Biochemist: A tyrosine sits amid the helical face of our target, a DUF357 domain-containing protein from a Candidatus Bathyarchaeota archaeon, facing two helices of a 63-residue minibinder.

Target: MRRCSGIEGGVERGCGGEAARLAELYISRVDKVLKGLTLTFKEAGGGVEEVIEEARRYLSDSRYYLGKAAYLTALAAASYAEGLLDSLRILGLIEFEWPRGGIDEA

Starting binder: MSEEDDERLKRRLERSAERLSRILKENDFEPEVKEKVKRRMARYAKFLAAVADFDYSPVKRRF

Modelled complex:
């Protein structure tokens, strides 16, 4: 179980299966947040919209790599998208709440 | 992953890091908040660069 990177659950099929599940979880989380950000006002002139768009592109990349069975790359791309959005939230430039089920690092 | 995929991902990482870094530089955020964001983003970027196996050095300095 430790063998597969400290990611938990479902390790019997090797690291590919667990990484794929985590990538899908992060993709779903980021997707929900992005869909909820349909209102992009206040301070938009600071480049915030450009960073949000980069997060959308990373989500698209994550799905691409997931489809190629590059599961760790897919997870990393989705995690980076989460990081971009969370940074904007921490800076007070956008508002949202992460969906339940996976706020901690993976 | 192909080298073409790696190059695309590296370019996107550099672009996104530049955009966020600009926001941090052009605004008057509290230093503690800026450092929190920089530290977190450095971890995410390092993970992505390691998995995609490309040189992160140009991006590292932005965070």
């Amino acid at each position: 179980m430790r063998r597969c990177s400290g990611i938990e659950g479902g390790v019997e099929r090797g690291c590919g299966g667990e990484a794929a599940r985590l990538a899908e979880l992060y993709i779903s989380r980021v997707d929900k947040v992005l869909k909820g950000l349909t209102l992009t006002f206040k301070e938009a002139g600071g480049g915030v919209e450009e960073v949000i768009e980069e997060a959308r592109r990373y989500l698209s990349d994550s799905r691409y790599y997931l489809g190629k069975a590059a599961y760790l790359t897919a997870l990393a791309a989705a995690s980076y998208a989460e990081g971009l959005l969370d940074s904007l939230r921490i800076l007070g430039l956008i508002e949202f709440e992460w969906p339940r089920g996976g706020i901690d690092e993976a | 992953m192909s080298e073409e995929d790696d190059e695309r991902l590296k370019r996107r990482l550099e672009r996104s890091a530049e955009r966020l870094s600009r926001i941090l530089k052009e605004n008057d955020f509290e230093p503690e908040v800026k450092e929190k964001v920089k530290r977190r983003m450095a971890r995410y970027a390092k993970f992505l660069a390691a998995v995609a196996d490309f040189d992160y050095s140009p991006v590292k300095r932005r965070f």

Structural biologist: Every structure and binding outcome here is a computer prediction, not a measurement. Changes are always in the binder, and the partners they touch are the target's.

Biochemist: D5, in the first helix, hydrogen-bonds to Y64 and Y65 and pairs with K68. Is D5N predicted to bind more poorly, as my colleague thinks?

Structural biologist: No, comparably. N5 only touches Y65, so those polar contacts seem dispensable. The start remains the incumbent, our best so far.

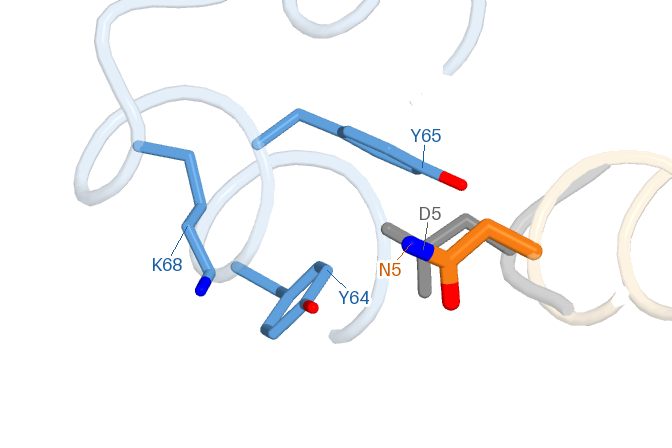
D5N near target Y64, Y65 and K68, with the old side chain gray, the new orange and the target blue. Dashes in these pictures mark polar contacts in a single prediction; the text counts only contacts that most of the models share.

Biochemist: Would D5E count as affinity-maturing with A45L, at a second-helix alanine that grazes Y80?

Structural biologist: No, predicted affinity erodes. E5 keeps Y64 and K68 but loses Y65, and L45 still only grazes Y80. Either change could be responsible.

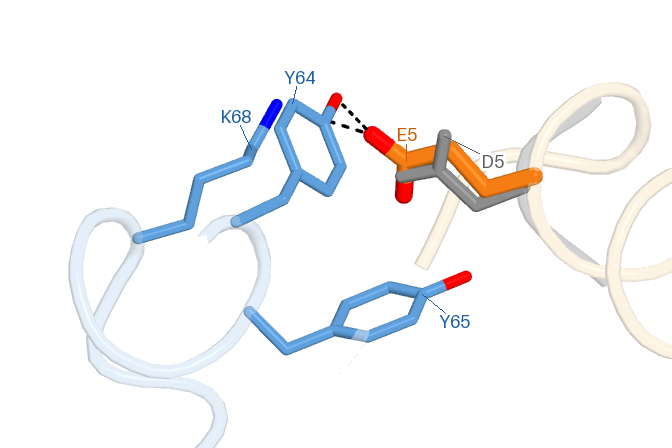
D5E near target Y64, Y65 and K68.

Biochemist: S16, in the first helix, hydrogen-bonds to Y58 and Y80 and touches E54 and L84. True or false: S16F with A45L would outperform the incumbent.

Structural biologist: False, it is predicted to fall far short, with no reliable placement on the target. A phenyl ring may not fit the serine's space, though A45L clouds the cause.

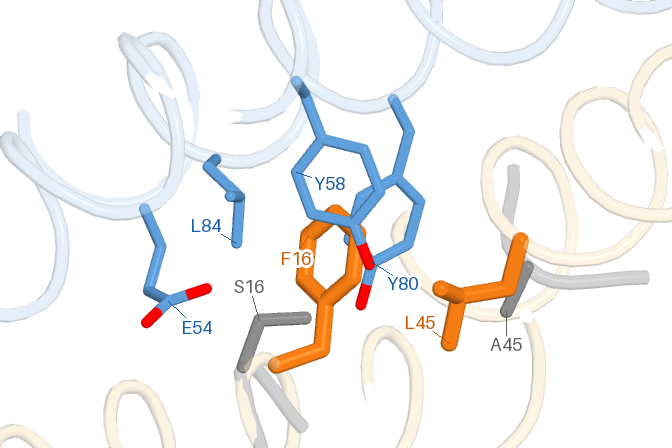
S16F and A45L laid onto the earlier pose, with target E54, Y58, Y80 and L84.

Biochemist: Binder V51 rests against L72, T73 and A76. Would V51K with A45L outcompete the incumbent?

Structural biologist: No, it is expected to lose badly. K51 only brushes L72 and L45 gains nothing. Lysine may suit this largely nonpolar patch poorly, but it isn't tested alone.

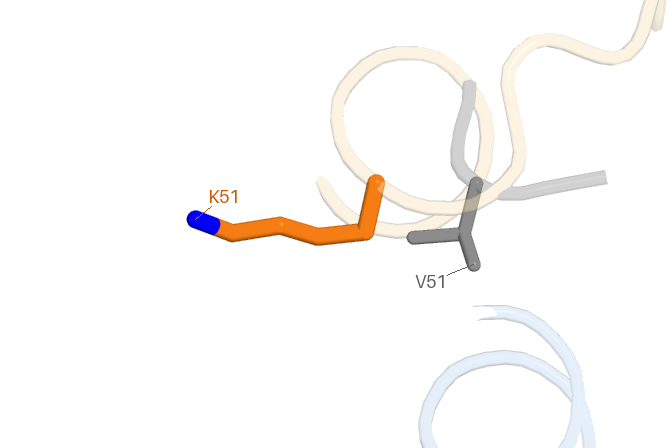
V51K, with the old binder laid onto the new pose and no target residue close enough to draw.

Biochemist: Does S16M alone, replacing that hydroxyl between Y58 and Y80, weaken predicted binding?

Structural biologist: Yes, greatly. M16 touches target V51, E54, Y80 and L84 but loses both hydrogen bonds. Greasy bulk apparently cannot replace a small polar group here.

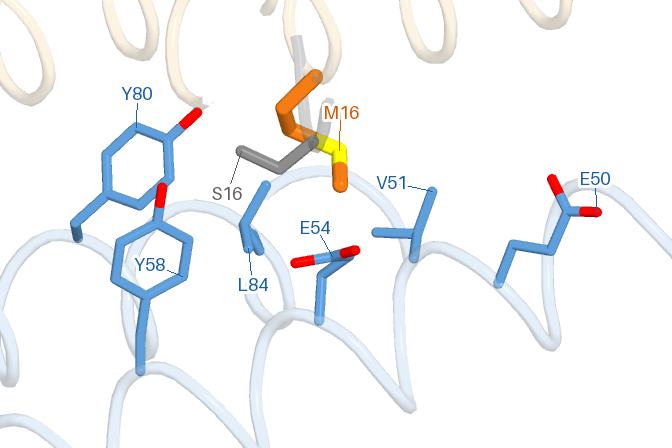
S16M among target V51, E54, Y58, Y80 and L84.

Biochemist: L13 touches Y80 and bonds to Y58 through its backbone. Would L13I mature affinity?

Structural biologist: No, predicted affinity stays flat. I13 keeps the bond and leans on Y58 instead of Y80, probably an even trade.

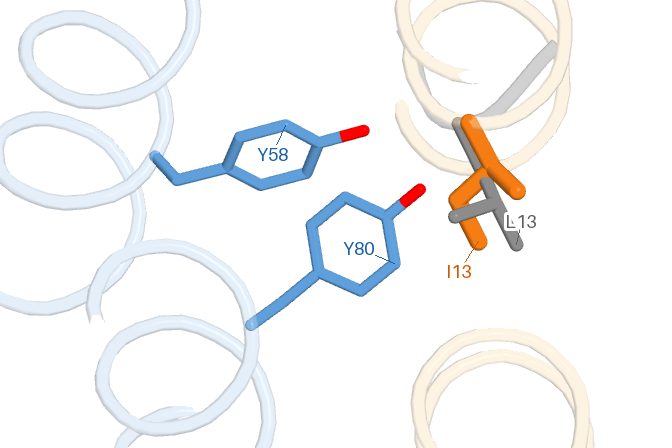
L13I beside target Y58 and Y80.

Biochemist: Y44, in the second helix, lies over S79, Y80 and G83. True or false: Y44F with S16A, at the serine bridging the tyrosines, would do better.

Structural biologist: False, it does far worse in the model. F44 keeps the same neighbours, while A16 loses the hydrogen bonds. I suspect the serine's hydroxyl, though two hydroxyls go at once.

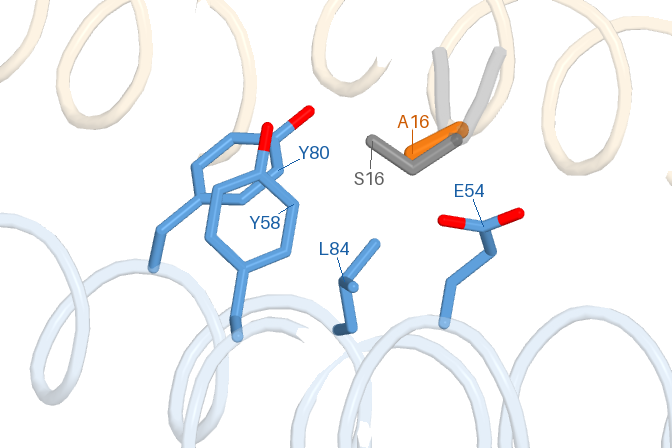
S16A among target E54, Y58, Y80 and L84.

Biochemist: I23 touches G47, and V37 meets S87, I90 and L91. Would I23W with V37L outcompete the incumbent?

Structural biologist: No, it is predicted to lose heavily, and no convincing complex emerges. Both side chains grow, so either might crowd this end of the interface.

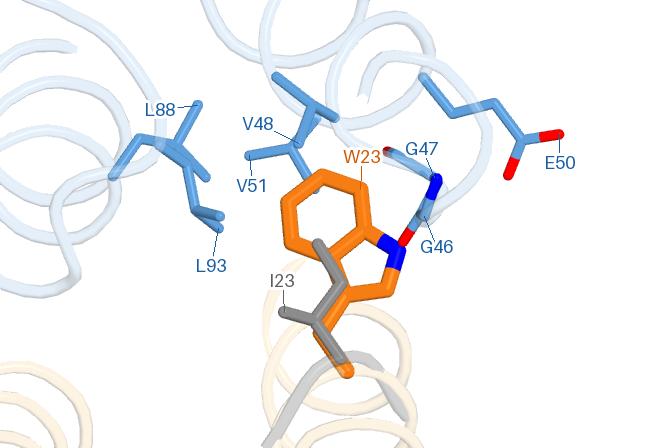
I23W laid onto the earlier pose, near target G47, V48, E50 and V51.

Biochemist: R40 forms a salt bridge with D86 and touches I90. Does R40Q with A45L, beside Y80, bind more poorly?

Structural biologist: Yes, by prediction. Q40 hydrogen-bonds to S87 and the G83 backbone, which may not repay the lost charge pair. A45L could also contribute.

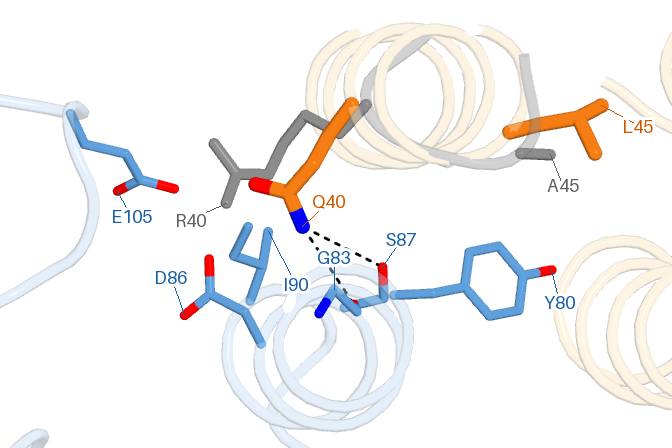
R40Q and A45L near target Y80, G83, D86 and S87.

Biochemist: L48 contacts Y58, A76 and Y80, a turn from binder V51 on L72, T73 and A76. Would L48Y with V51A be affinity-maturing?

Structural biologist: Yes, predicted affinity improves, and this becomes the incumbent. Y48 additionally reaches Y65 and A77, while A51 touches L72 and bonds to T73 through its backbone. Plausibly the ring fills an aromatic-lined hollow while alanine lets the helix settle closer, but the credit can't be divided.

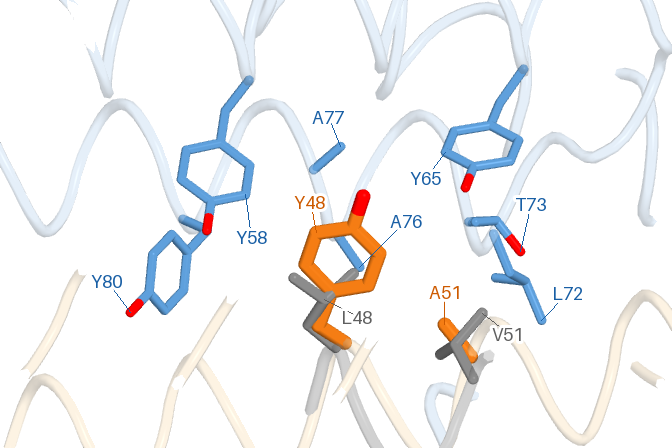
L48Y and V51A among target Y58, Y65, L72, T73, A76, A77 and Y80.

Biochemist: True or false: Y44K, replacing the ring over S79, Y80 and G83, would outperform this incumbent.

Structural biologist: True, in the prediction, so it joins L48Y and V51A in the incumbent. K44 retains all three neighbours, hydrogen-bonds to S79's side chain and backbone, and forms a salt bridge with E82. Its hydrocarbon stem seems to do the ring's job while its charged tip adds partners.

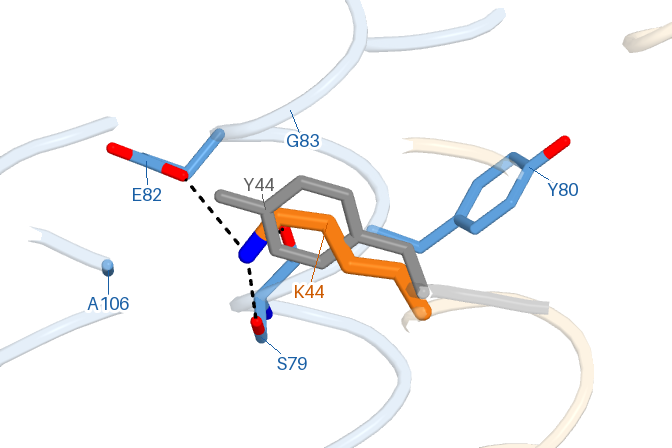
Y44K beside target S79, Y80, E82 and G83.

Biochemist: S16 now hydrogen-bonds to E54 and Y58, and A51 sits by L72 and T73. Would S16L with A51K win out?

Structural biologist: No, it is expected to lose by far, without a trustworthy docked position. Both changes put bulk where small residues sit, so either could be at fault.

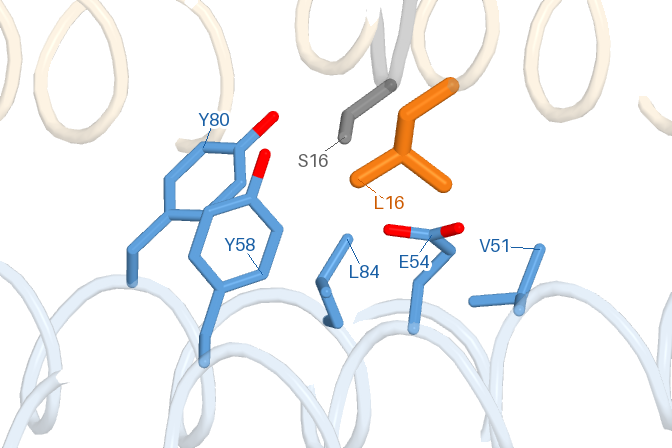
S16L near target V51, E54, Y58, Y80 and L84.

Biochemist: K44 holds S79 and E82, while D55 touches A70 and hydrogen-bonds to T73 and the L72 and T73 backbone. My colleague expects K44Q with D55W to bind more poorly.

Structural biologist: The prediction agrees. Q44 keeps only the bond to S79's backbone, and W55 only the A70 contact. Two polar networks are stripped back together, and either loss could matter.

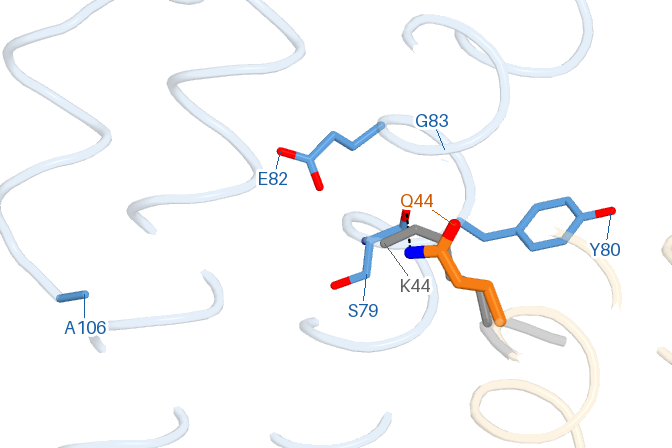
K44Q beside target S79, Y80, E82 and G83.

Biochemist: R19, in the first helix, pairs with both E50 and E54. Would R19G mature affinity?

Structural biologist: No, predicted affinity drops sharply. Both salt bridges vanish, and binder R22 picking up E50 doesn't compensate. Glycine may also loosen the helix.

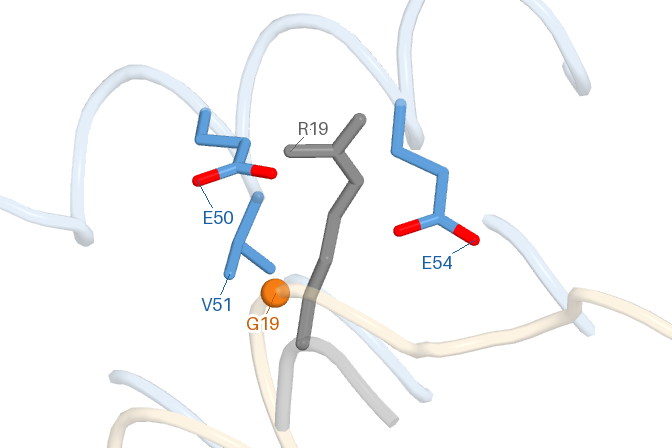
R19G near target E50, V51 and E54.

Biochemist: True or false: S16N, at the serine bonded to E54 and Y58, would outperform the incumbent.

Structural biologist: False, it is predicted to underperform. N16 keeps both bonds, but binder R19 loses its bridge to E54. Polarity seems insufficient, perhaps because the larger amide disturbs its neighbour.

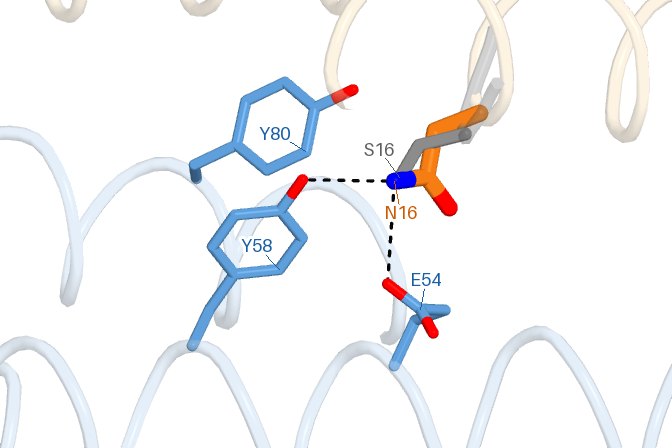
S16N among target E54, Y58 and Y80.

Biochemist: M41 covers Y80, G83 and L84, and binder F54 touches L72. Would M41L with F54V outcompete the incumbent?

Structural biologist: Plausibly not; the model has them evenly matched, so the incumbent stays. Both keep their partners, suggesting some latitude in hydrophobic shape.

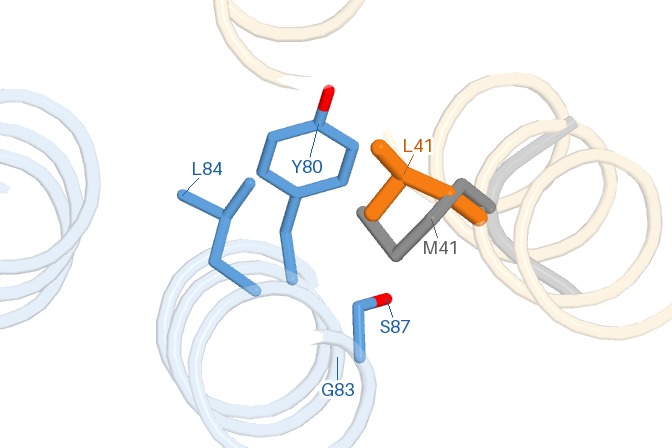
M41L against target Y80, G83, L84 and S87.

Biochemist: L20 touches S87. Does L20V with F54L, again at the L72 contact, weaken binding?

Structural biologist: No, predicted binding is comparable. V20 only skims target V51 and L84, while L54 keeps L72. The S87 contact appears to contribute little.

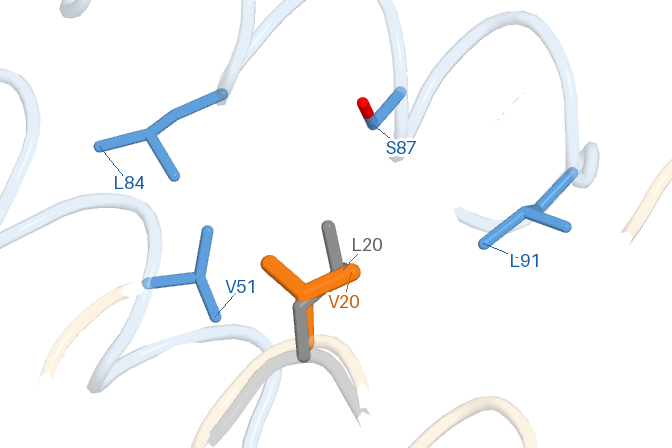
L20V near target V51, L84, S87 and L91.

Biochemist: L13 now lies against both Y58 and Y80. Would L13H be affinity-maturing?

Structural biologist: No, predicted affinity erodes. H13 adds hydrogen bonds to Y58, but binder S16 loses its bond to E54 and Y48 loses Y65. A polar ring may unsettle a spot that accepts leucine or isoleucine.

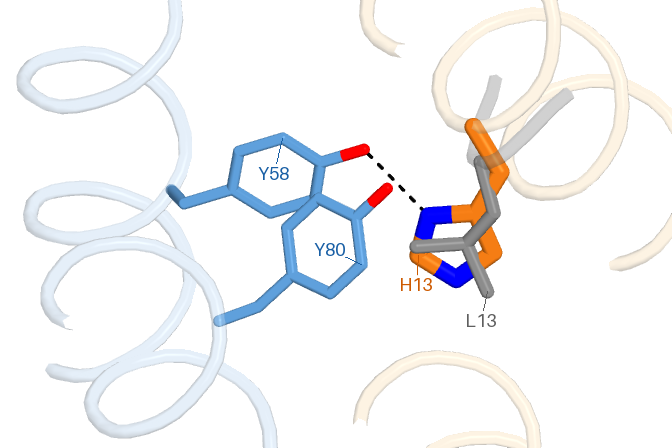
L13H beside target Y58 and Y80.

Biochemist: L24 touches L91. True or false: L24I would outperform the incumbent.

Structural biologist: False, they are predicted to tie. I24 keeps L91, so either isomer seems adequate.

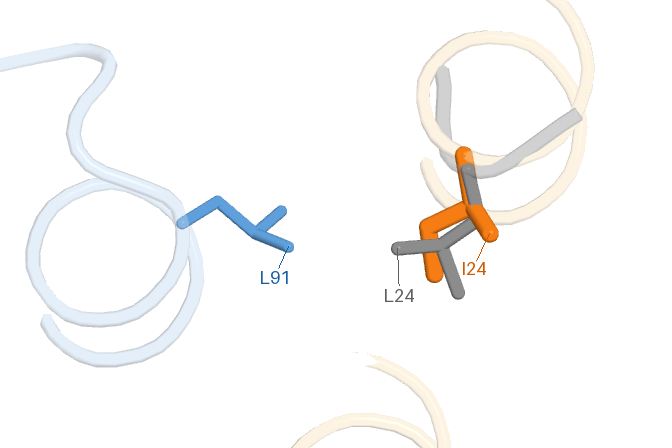
L24I beside target L91.

Biochemist: Which design comes out best overall?

Structural biologist: The one carrying Y44K, L48Y and V51A, predicted to bind far better than the start, with a confidently modelled interface.

Its sequence: MSEEDDERLKRRLERSAERLSRILKENDFEPEVKEKVKRRMARKAKFYAAAADFDYSPVKRRF

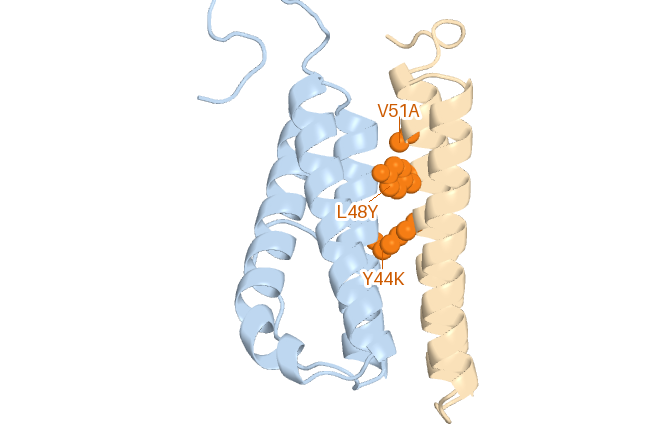
The final complex, with the target pale blue, the binder pale orange and side chains that differ from the start as orange spheres.

Biochemist: So what does this target want from a binder?

Structural biologist: The predictions favor a close fit around target Y58 and Y80: small, polar serine at binder position 16, an aliphatic residue at 13, and tyrosine at 48 together with alanine at 51. They favor positive charges facing the target's acids, with R19 at E50 and E54, K44 at E82 and, less certainly, R40 at D86. D55's hydrogen bonds to L72 and T73 look worth keeping, though never tested alone.

Binder positions 20, 24, 41 and 54 tolerate the conservative hydrophobic swaps tried, and position 5 can do without its charge. The predictions argue against replacing S16, stripping R19's side chain or putting histidine at 13. From paired changes only, they also caution against leucine at 45, lysine at 51 and extra bulk at 23 and 37.